# A nanobody against a Paraburkholderia response regulator

The starting design was a 123-residue nanobody, modeled against a response regulator transcription factor from Paraburkholderia, possibly just one domain of it. Every structure and binding outcome here was computed, not measured.

Target: MKGGAVDFLIKPFDEDVLMRAVDAALARAHVLRKEAQGAAALQALYQSLTPREQELLPLLASGLSNKQAAAVLGITEYTVQVHRGHVMIKMQADSFATLVKKASKLQLERSSTTTFDV

Starting nanobody: QVQLQESGGGLVQAGGSLRVSCAASGRDLEYYIVAWFRQAPGKEREFLAAMNQSGRTDYGDSVRGRFTISRDYAKNSVDLQLDGLRPEDTAVYYCAAVLTLIISRNPEKYDYWGQGTQVTVSS

The predicted pose of the binder on its target:
């Protein structure tokens, strides 16, 4: 251990400043863990959708009508309305605003091969 | 259901630039995740860049800072600006699209592919 004028454990820090830095780091670690858990849960809901339901969600989030979404998917408007109902239930969205918010959060996800942000 | 066509490839000297374009017919690319890949002979397809419906991007490590993906809504196209080209950038460049919310670097996650455009970088 270094002696003399510079002792890392004693001289260069204020106990209150250190404790606040530790508290801030712990609070941030907790927030990051909760965000990762929330993102994983949301991704699991999305993966529970059928392939057609997964295709519909981007269209709904873009604000397309049933007619417009039906044209993109090559299916009937009635079938779109049925899929929309299933998407709302499976995504646990009690309103369209909630569904759009969940879709926006999914759009922040990176490729499955990336474990850390840059 | 969507048909993709790449263009803008060609021969360029090292250090030069090209812009390759991925245009769609029949459907709006606005709703799709669009990605660019390349493949040199004897190599696997390499992820270059992708853009989702909200304009969020992802870049492969080998091209970050040199390549730029952008959308042109008027042309219904997604372009890749290739700057600082090197001989090792010589490949067939492919665009791909998928109707999902999450960008993937895995080519198997993309449903629609163009035929590719050749980019050749001479020393």
């Amino acid at each position: 251990m270094k002696g003399g004028a510079v002792d890392f454990l004693i001289k260069p820090f204020d106990e209150d400043v250190l404790m606040r830095a530790v508290d801030a780091a712990l609070a941030r670690a907790h927030v990051l863990r909760k965000e990762a858990q929330g993102a994983a849960a949301l991704q699991a809901l999305y993966q529970s959708l059928t392939p057609r339901e997964q295709e519909l969600l981007p269209l709904l989030a873009s604000g397309l009508s049933n007619k417009q979404a039906a044209a993109v998917l090559g299916i009937t408007e009635y079938t779109v309305q049925v899929h929309r109902g299933h998407v709302m239930i499976k995504m646990q969205a009690d309103s369209f605003a909630t569904l759009v918010k969940k879709a926006s959060k999914l759009q922040l996800e990176r490729s499955s091969t990336t474990t850390f942000d840059v | 259901q969507v048909q993709l066509q790449e263009s803008g490839g060609g021969l360029v000297q090292a250090g030069g630039s090209l812009r390759v374009s991925c245009a769609a017919s029949g459907r709006d690319l606005e709703y799709y995740i669009v990605a660019w890949f390349r493949q040199a002979p004897g190599k696997e397809r390499e992820f270059l860049a992708a853009m989702n419906q909200s304009g969020r991007t992802d870049y492969g490590d080998s091209v970050r800072g040199r390549f730029t993906i952008s959308r042109d809504y008027a042309k219904n196209s997604v372009d890749l600006q290739l700057d600082g080209l090197r001989p090792e950038d010589t490949a067939v460049y492919y665009c791909a699209a998928v109707l999902t919310l999450i960008i993937s670097r895995n080519p198997e996650k993309y449903d629609y592919w163009g035929q590719g455009t050749q980019v050749t970088v001479s020393s």

Numbering runs sequentially along each chain, without an antibody scheme. The nanobody's CDR3 lay across the target's helices, with Leu99 against Glu55, Pro58 and Leu59, and Leu101 among Tyr46, Leu57, Pro58, Ala103, Leu106 and Gln107. Beyond them, its Ile102 met target Gln43 and Tyr46, and its Ile103 paired backbones with target Ser111. Tyr31 of CDR1 rested on target Leu59, Ser62 and Leu64, while CDR2 reached target Gln107, Leu108 and Arg110.

## Step 1: R105D

The predicted effect of R105D on binding was favorable. In CDR3, Arg105 had only grazed target Ser111. Aspartate formed a salt bridge with target Arg110, lay against Ser112 and hydrogen-bonded to the backbones of Ser111 and Thr113. An acid probably suited this arginine-bearing loop better than another positive charge. This variant became the running best.

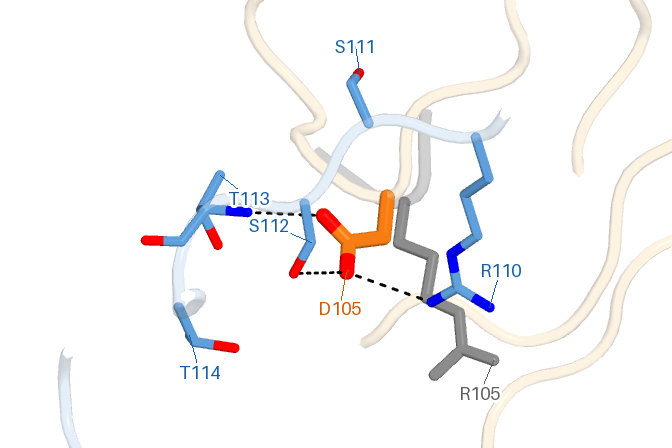
R105D, with the old side chain gray, the new one orange and target residues Arg110 to Thr114 blue. Only one of the repeated predictions is pictured each time, with dashes for its possible hydrogen bonds; the description keeps to bonds found in a majority of the models.

## Step 2: L99R

The L99R mutation severely compromised predicted affinity and was dropped. Leu99 of CDR3 had covered target Glu55, Pro58 and Leu59, whereas the arginine variant could not be placed reliably. Despite the nearby glutamate, this spot seemed to need nonpolar packing.

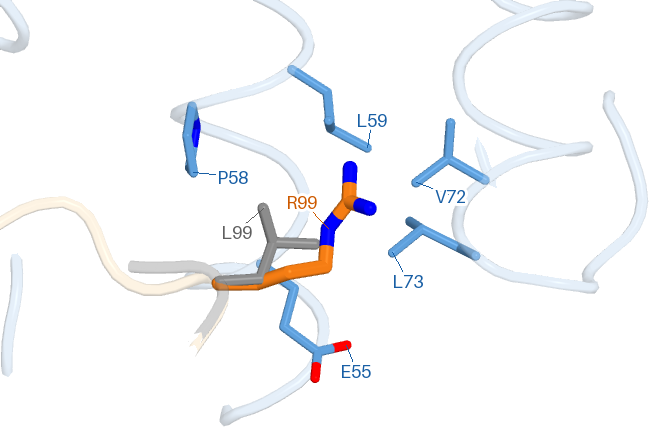
L99R laid onto the earlier pose, near target Glu55, Pro58 and Leu59.

## Step 3: Y59H, L99R, L101E

Modeled together, Y59H, L99R and L101E appeared to impair binding greatly and were discarded. No dependable pose emerged. Tyr59 of CDR2 had bonded through its backbone to target Arg110, and both CDR3 leucines had occupied largely nonpolar sites, where charges are costly to bury. L99R had been damaging alone, so the other two mutations could not be judged.

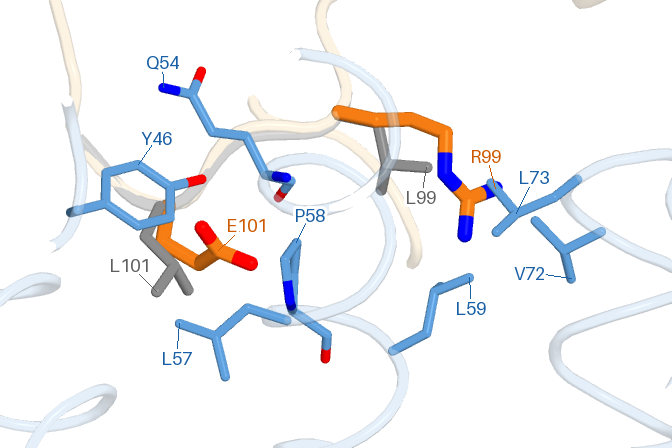
L101E and L99R laid onto the earlier pose, near target Tyr46, Leu57, Pro58 and Leu59.

## Step 4: Y32F

For Y32F, the computed effect on binding was essentially null. Tyr32 of CDR1 had just brushed target Val72, and phenylalanine made no lasting contact, suggesting that the hydroxyl mattered little. The running best stood.

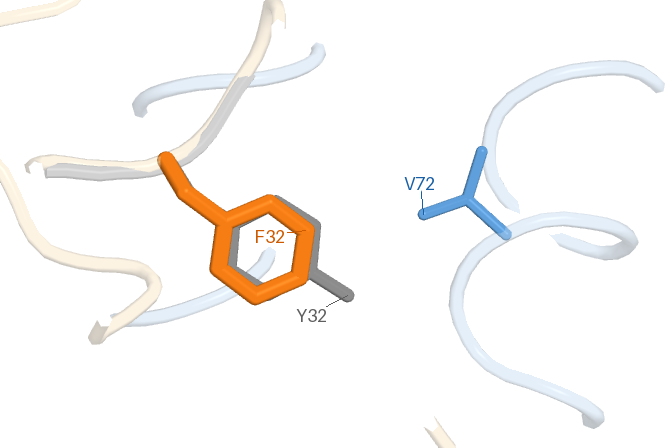
Y32F beside target Val72.

## Step 5: Y31I, Y32F

The Y31I and Y32F pair sharply reduced expected affinity and was set aside. The model found no convincing placement. Since Y32F alone was tolerated, suspicion fell on Y31I: a shorter, branched side chain probably could not cover target Leu59, Ser62 and Leu64 as the ring had.

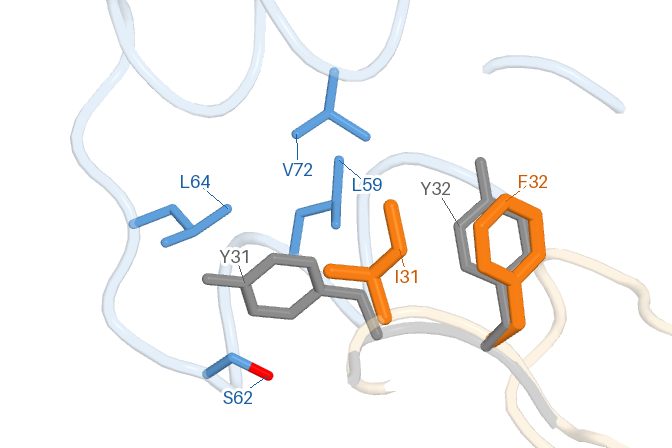
Y31I and Y32F laid onto the earlier pose, near target Leu59, Ser62, Leu64 and Val72.

## Step 6: L99T, L101V, I102L

Combining L99T, L101V and I102L appeared to weaken modeled binding drastically, and none was kept. These CDR3 positions had covered the target from Tyr46 and Pro58 across to Leu106. Shortening two side chains may have left too little nonpolar contact, but without a trustworthy pose or separate variants, no single mutation could be blamed.

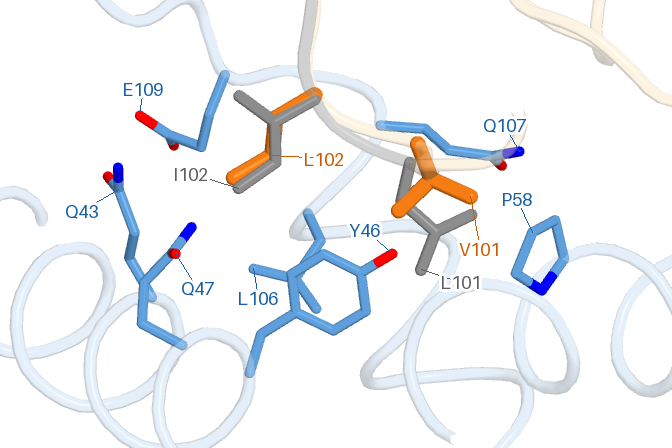
L101V and I102L laid onto the earlier pose, near target Gln43, Tyr46, Pro58 and Leu106.

## Step 7: D28E, S54N, D105R

The predicted effect of D28E, S54N and D105R was unfavorable, so the running best remained. Position 28 in CDR1 held no steady contact either way, and Asn54 in CDR2 gained a hydrogen bond to target Gln107. Restoring Arg105, however, forfeited the salt bridge to target Arg110 and the adjoining backbone bonds. Given step 1, that was the likeliest cause.

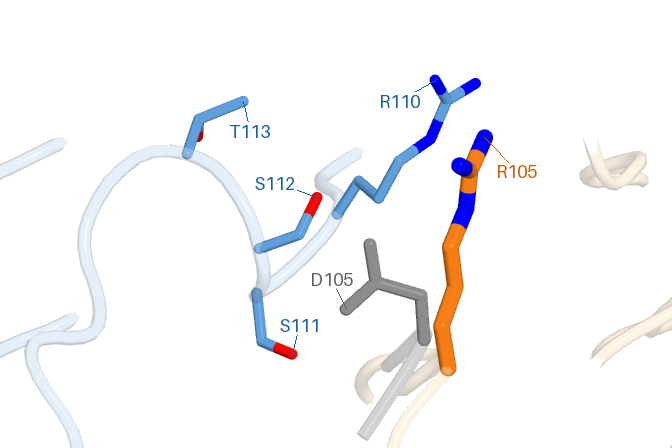
D105R beside target Arg110, Ser111, Ser112 and Thr113.

## Step 8: R56S, L101I

The R56S and L101I mutations spared predicted affinity without improving it, and were not retained. In CDR2, position 56 exchanged packing on target Leu108 for a hydrogen bond to Arg110. Binder Ile101 stayed in the leucine's pocket but lost target Pro58 and the backbone bond to Tyr46. Gains and losses may have balanced.

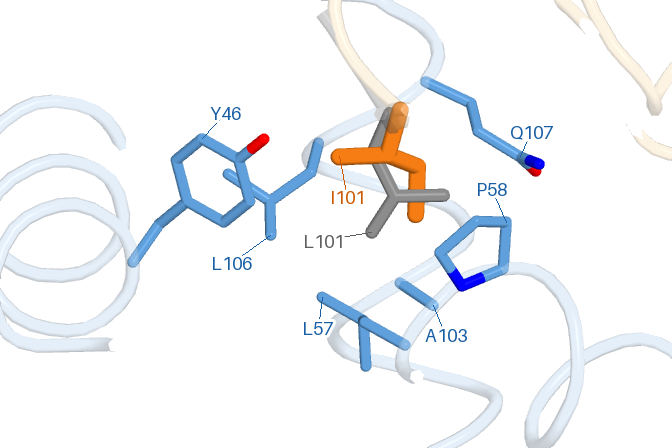
L101I among target Tyr46, Leu57, Pro58, Ala103, Leu106 and Gln107.

## Step 9: L101I, I102L

Modeling L101I with I102L left binding apparently unaffected, and the running best held. Binder Ile101 again lost target Pro58, while Leu102 kept Gln43, Tyr46, Leu106 and Glu109, trading Arg110 for Ser111. Both sites seemed to accept a same-sized hydrophobe, pointing to the smaller residues as the trouble in step 6.

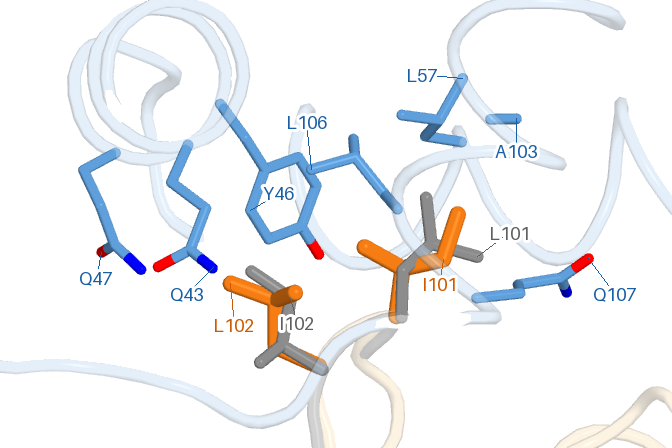
L101I and I102L near target Gln43, Tyr46, Leu57 and Leu106.

## Step 10: Y31R, R56K, Y59N

The computed effect of Y31R, R56K and Y59N was strongly unfavorable, and all were dropped. The binder had no credible pose. Tyr31's packing around target Leu59 and Leu64 was a plausible casualty, echoing step 5, though the CDR2 mutations beside target Leu108 and Arg110 could have contributed.

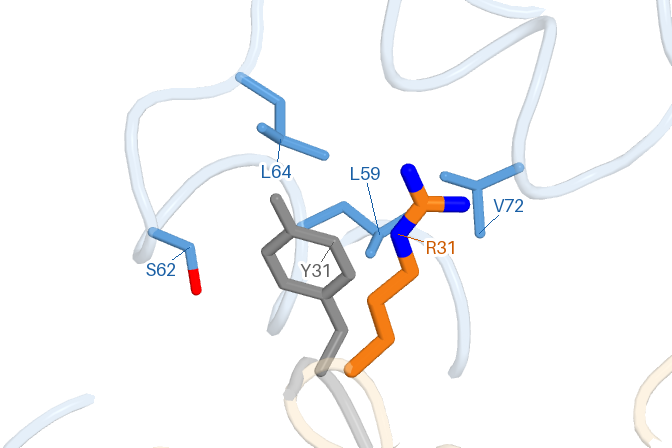
Y31R laid onto the earlier pose, near target Leu59, Ser62, Leu64 and Val72.

## Step 11: I103F

The I103F mutation left expected affinity about the same and was not adopted. Phenylalanine preserved CDR3's backbone pairing with target Ser111 and leaned on Arg110, but neighboring Ile102 lost target Glu109 and Arg110. The ring seemed merely to redistribute the packing.

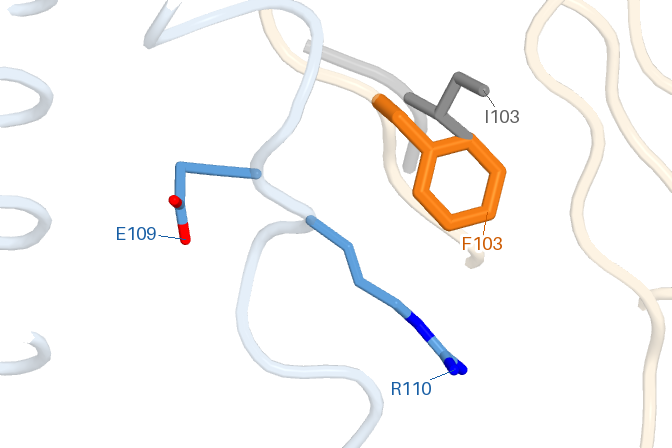
I103F beside target Glu109 and Arg110.

## Step 12: L29I, T100R

Modeled jointly, L29I and T100R appeared to enhance binding, and both entered the running best. Position 29 in CDR1 had no stable target contact before or after. In CDR3, Thr100 had only skimmed target Tyr46, Gln54 and Pro58; the longer arginine lay along Gln54, hydrogen-bonded to it and formed a salt bridge with Glu55. That probably explained the gain, although T100R was not tested alone.

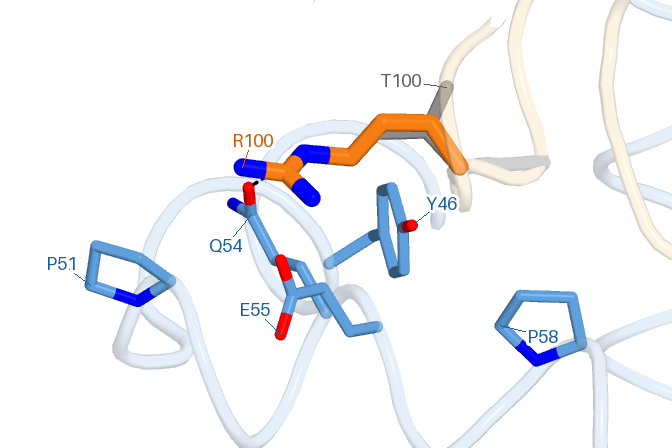
T100R near target Tyr46, Gln54, Glu55 and Pro58.

## Step 13: Y59F, R100Y, I103M

For Y59F, R100Y and I103M, the predicted effect was heavily unfavorable, and the running best stood. Binder Tyr59 had scarcely reached target Arg110, Ile103 had bonded through its backbone to Ser111, and tyrosine could not replace Arg100's salt bridge to Glu55. Yet earlier designs had docked without that bridge, so its loss alone hardly explained why no reliable pose remained.

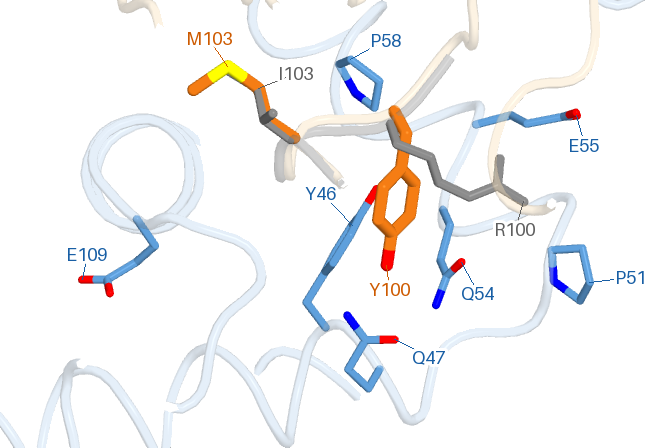
R100Y and I103M laid onto the earlier pose, near target Tyr46, Gln54, Glu55 and Glu109.

## Step 14: Q53N, R56I, L101I

The Q53N, R56I and L101I mutations boosted predicted affinity and were carried forward. In CDR2, position 53 switched its hydrogen bond from target Gln107 to Ser62, while Ser54 picked up Gln107. Binder Ile56 settled against Gln107, giving up the arginine's contacts with target Leu108. Ile101 kept the leucine's packing, though not its backbone bond. Because L101I had appeared in two neutral variants, the CDR2 rearrangement seemed the likelier source of the gain.

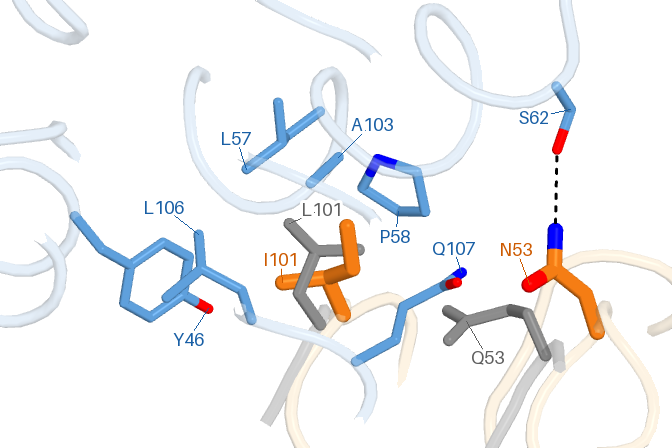
L101I and Q53N near target Tyr46, Pro58, Ser62 and Gln107.

## Step 15: N106Y

In the model, N106Y appeared to leave binding unchanged, and it was not kept. Asn106 of CDR3 had lacked a steady partner. Tyrosine reached target Thr113, but binder Asp105 lost its hydrogen bond to Ser112, perhaps canceling any benefit.

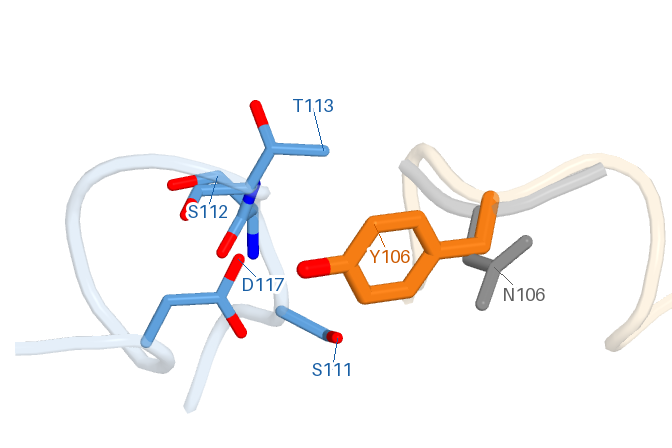
N106Y near target Ser111, Ser112, Thr113 and Asp117.

## Step 16: S54R

The computed effect of S54R on binding was negligible, leaving the running best in place. Arginine kept this CDR2 position's hydrogen bond to target Gln107, lay against that residue and added a bond to target Ser104. Meanwhile binder Asp105 again let go of target Ser112, a possible offset.

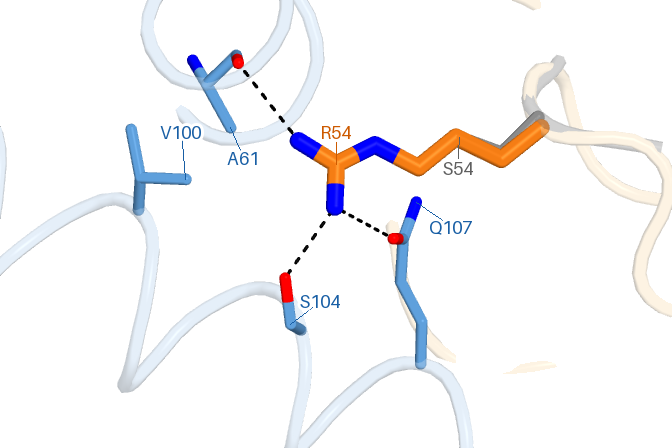
S54R near target Ala61, Val100, Ser104 and Gln107.

## What this target wants from a binder

The best design came from step 14 and carried L29I, Q53N, R56I, T100R, L101I and R105D. It had a confidently modeled interface and far better predicted binding than the start.

Final nanobody: QVQLQESGGGLVQAGGSLRVSCAASGRDIEYYIVAWFRQAPGKEREFLAAMNNSGITDYGDSVRGRFTISRDYAKNSVDLQLDGLRPEDTAVYYCAAVLRIIISDNPEKYDYWGQGTQVTVSS

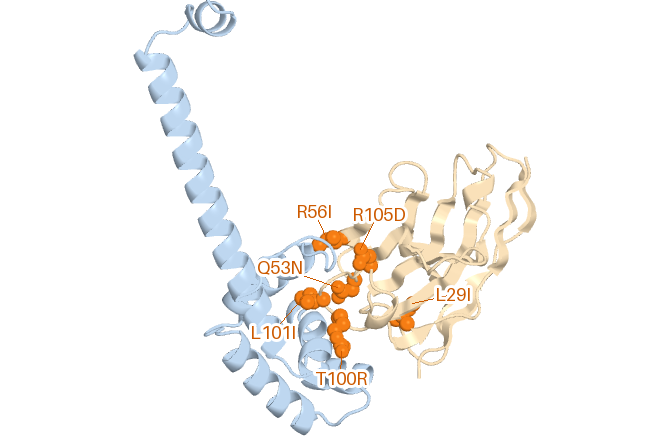
The final complex, with the target pale blue, the binder pale orange and side chains differing from the start as orange spheres.

The predictions favored a hydrophobic core on the binder: leucine at 99 over target Pro58 and Leu59, leucine or isoleucine at 101 and 102 against Tyr46 and Leu106, and tyrosine at 31 over Leu59 and Leu64.

Around that core they favored matched polar contacts. Binder Arg100 paired with target Gln54 and Glu55, and the backbone of 103 with Ser111. Aspartate suited position 105 near the target's Arg110 loop, although it finally engaged Ser112, with binder Asp58 making the salt bridge to Arg110. In CDR2, Asn53, Ser54 and Ile56 together fitted target Ser62 and Gln107.

The predictions argued against arginine at 99 or 105 and, less directly, against replacing Tyr31 or shrinking or charging the core. Larger side chains at binder positions 54, 103 and 106 added local contacts without improving expected affinity.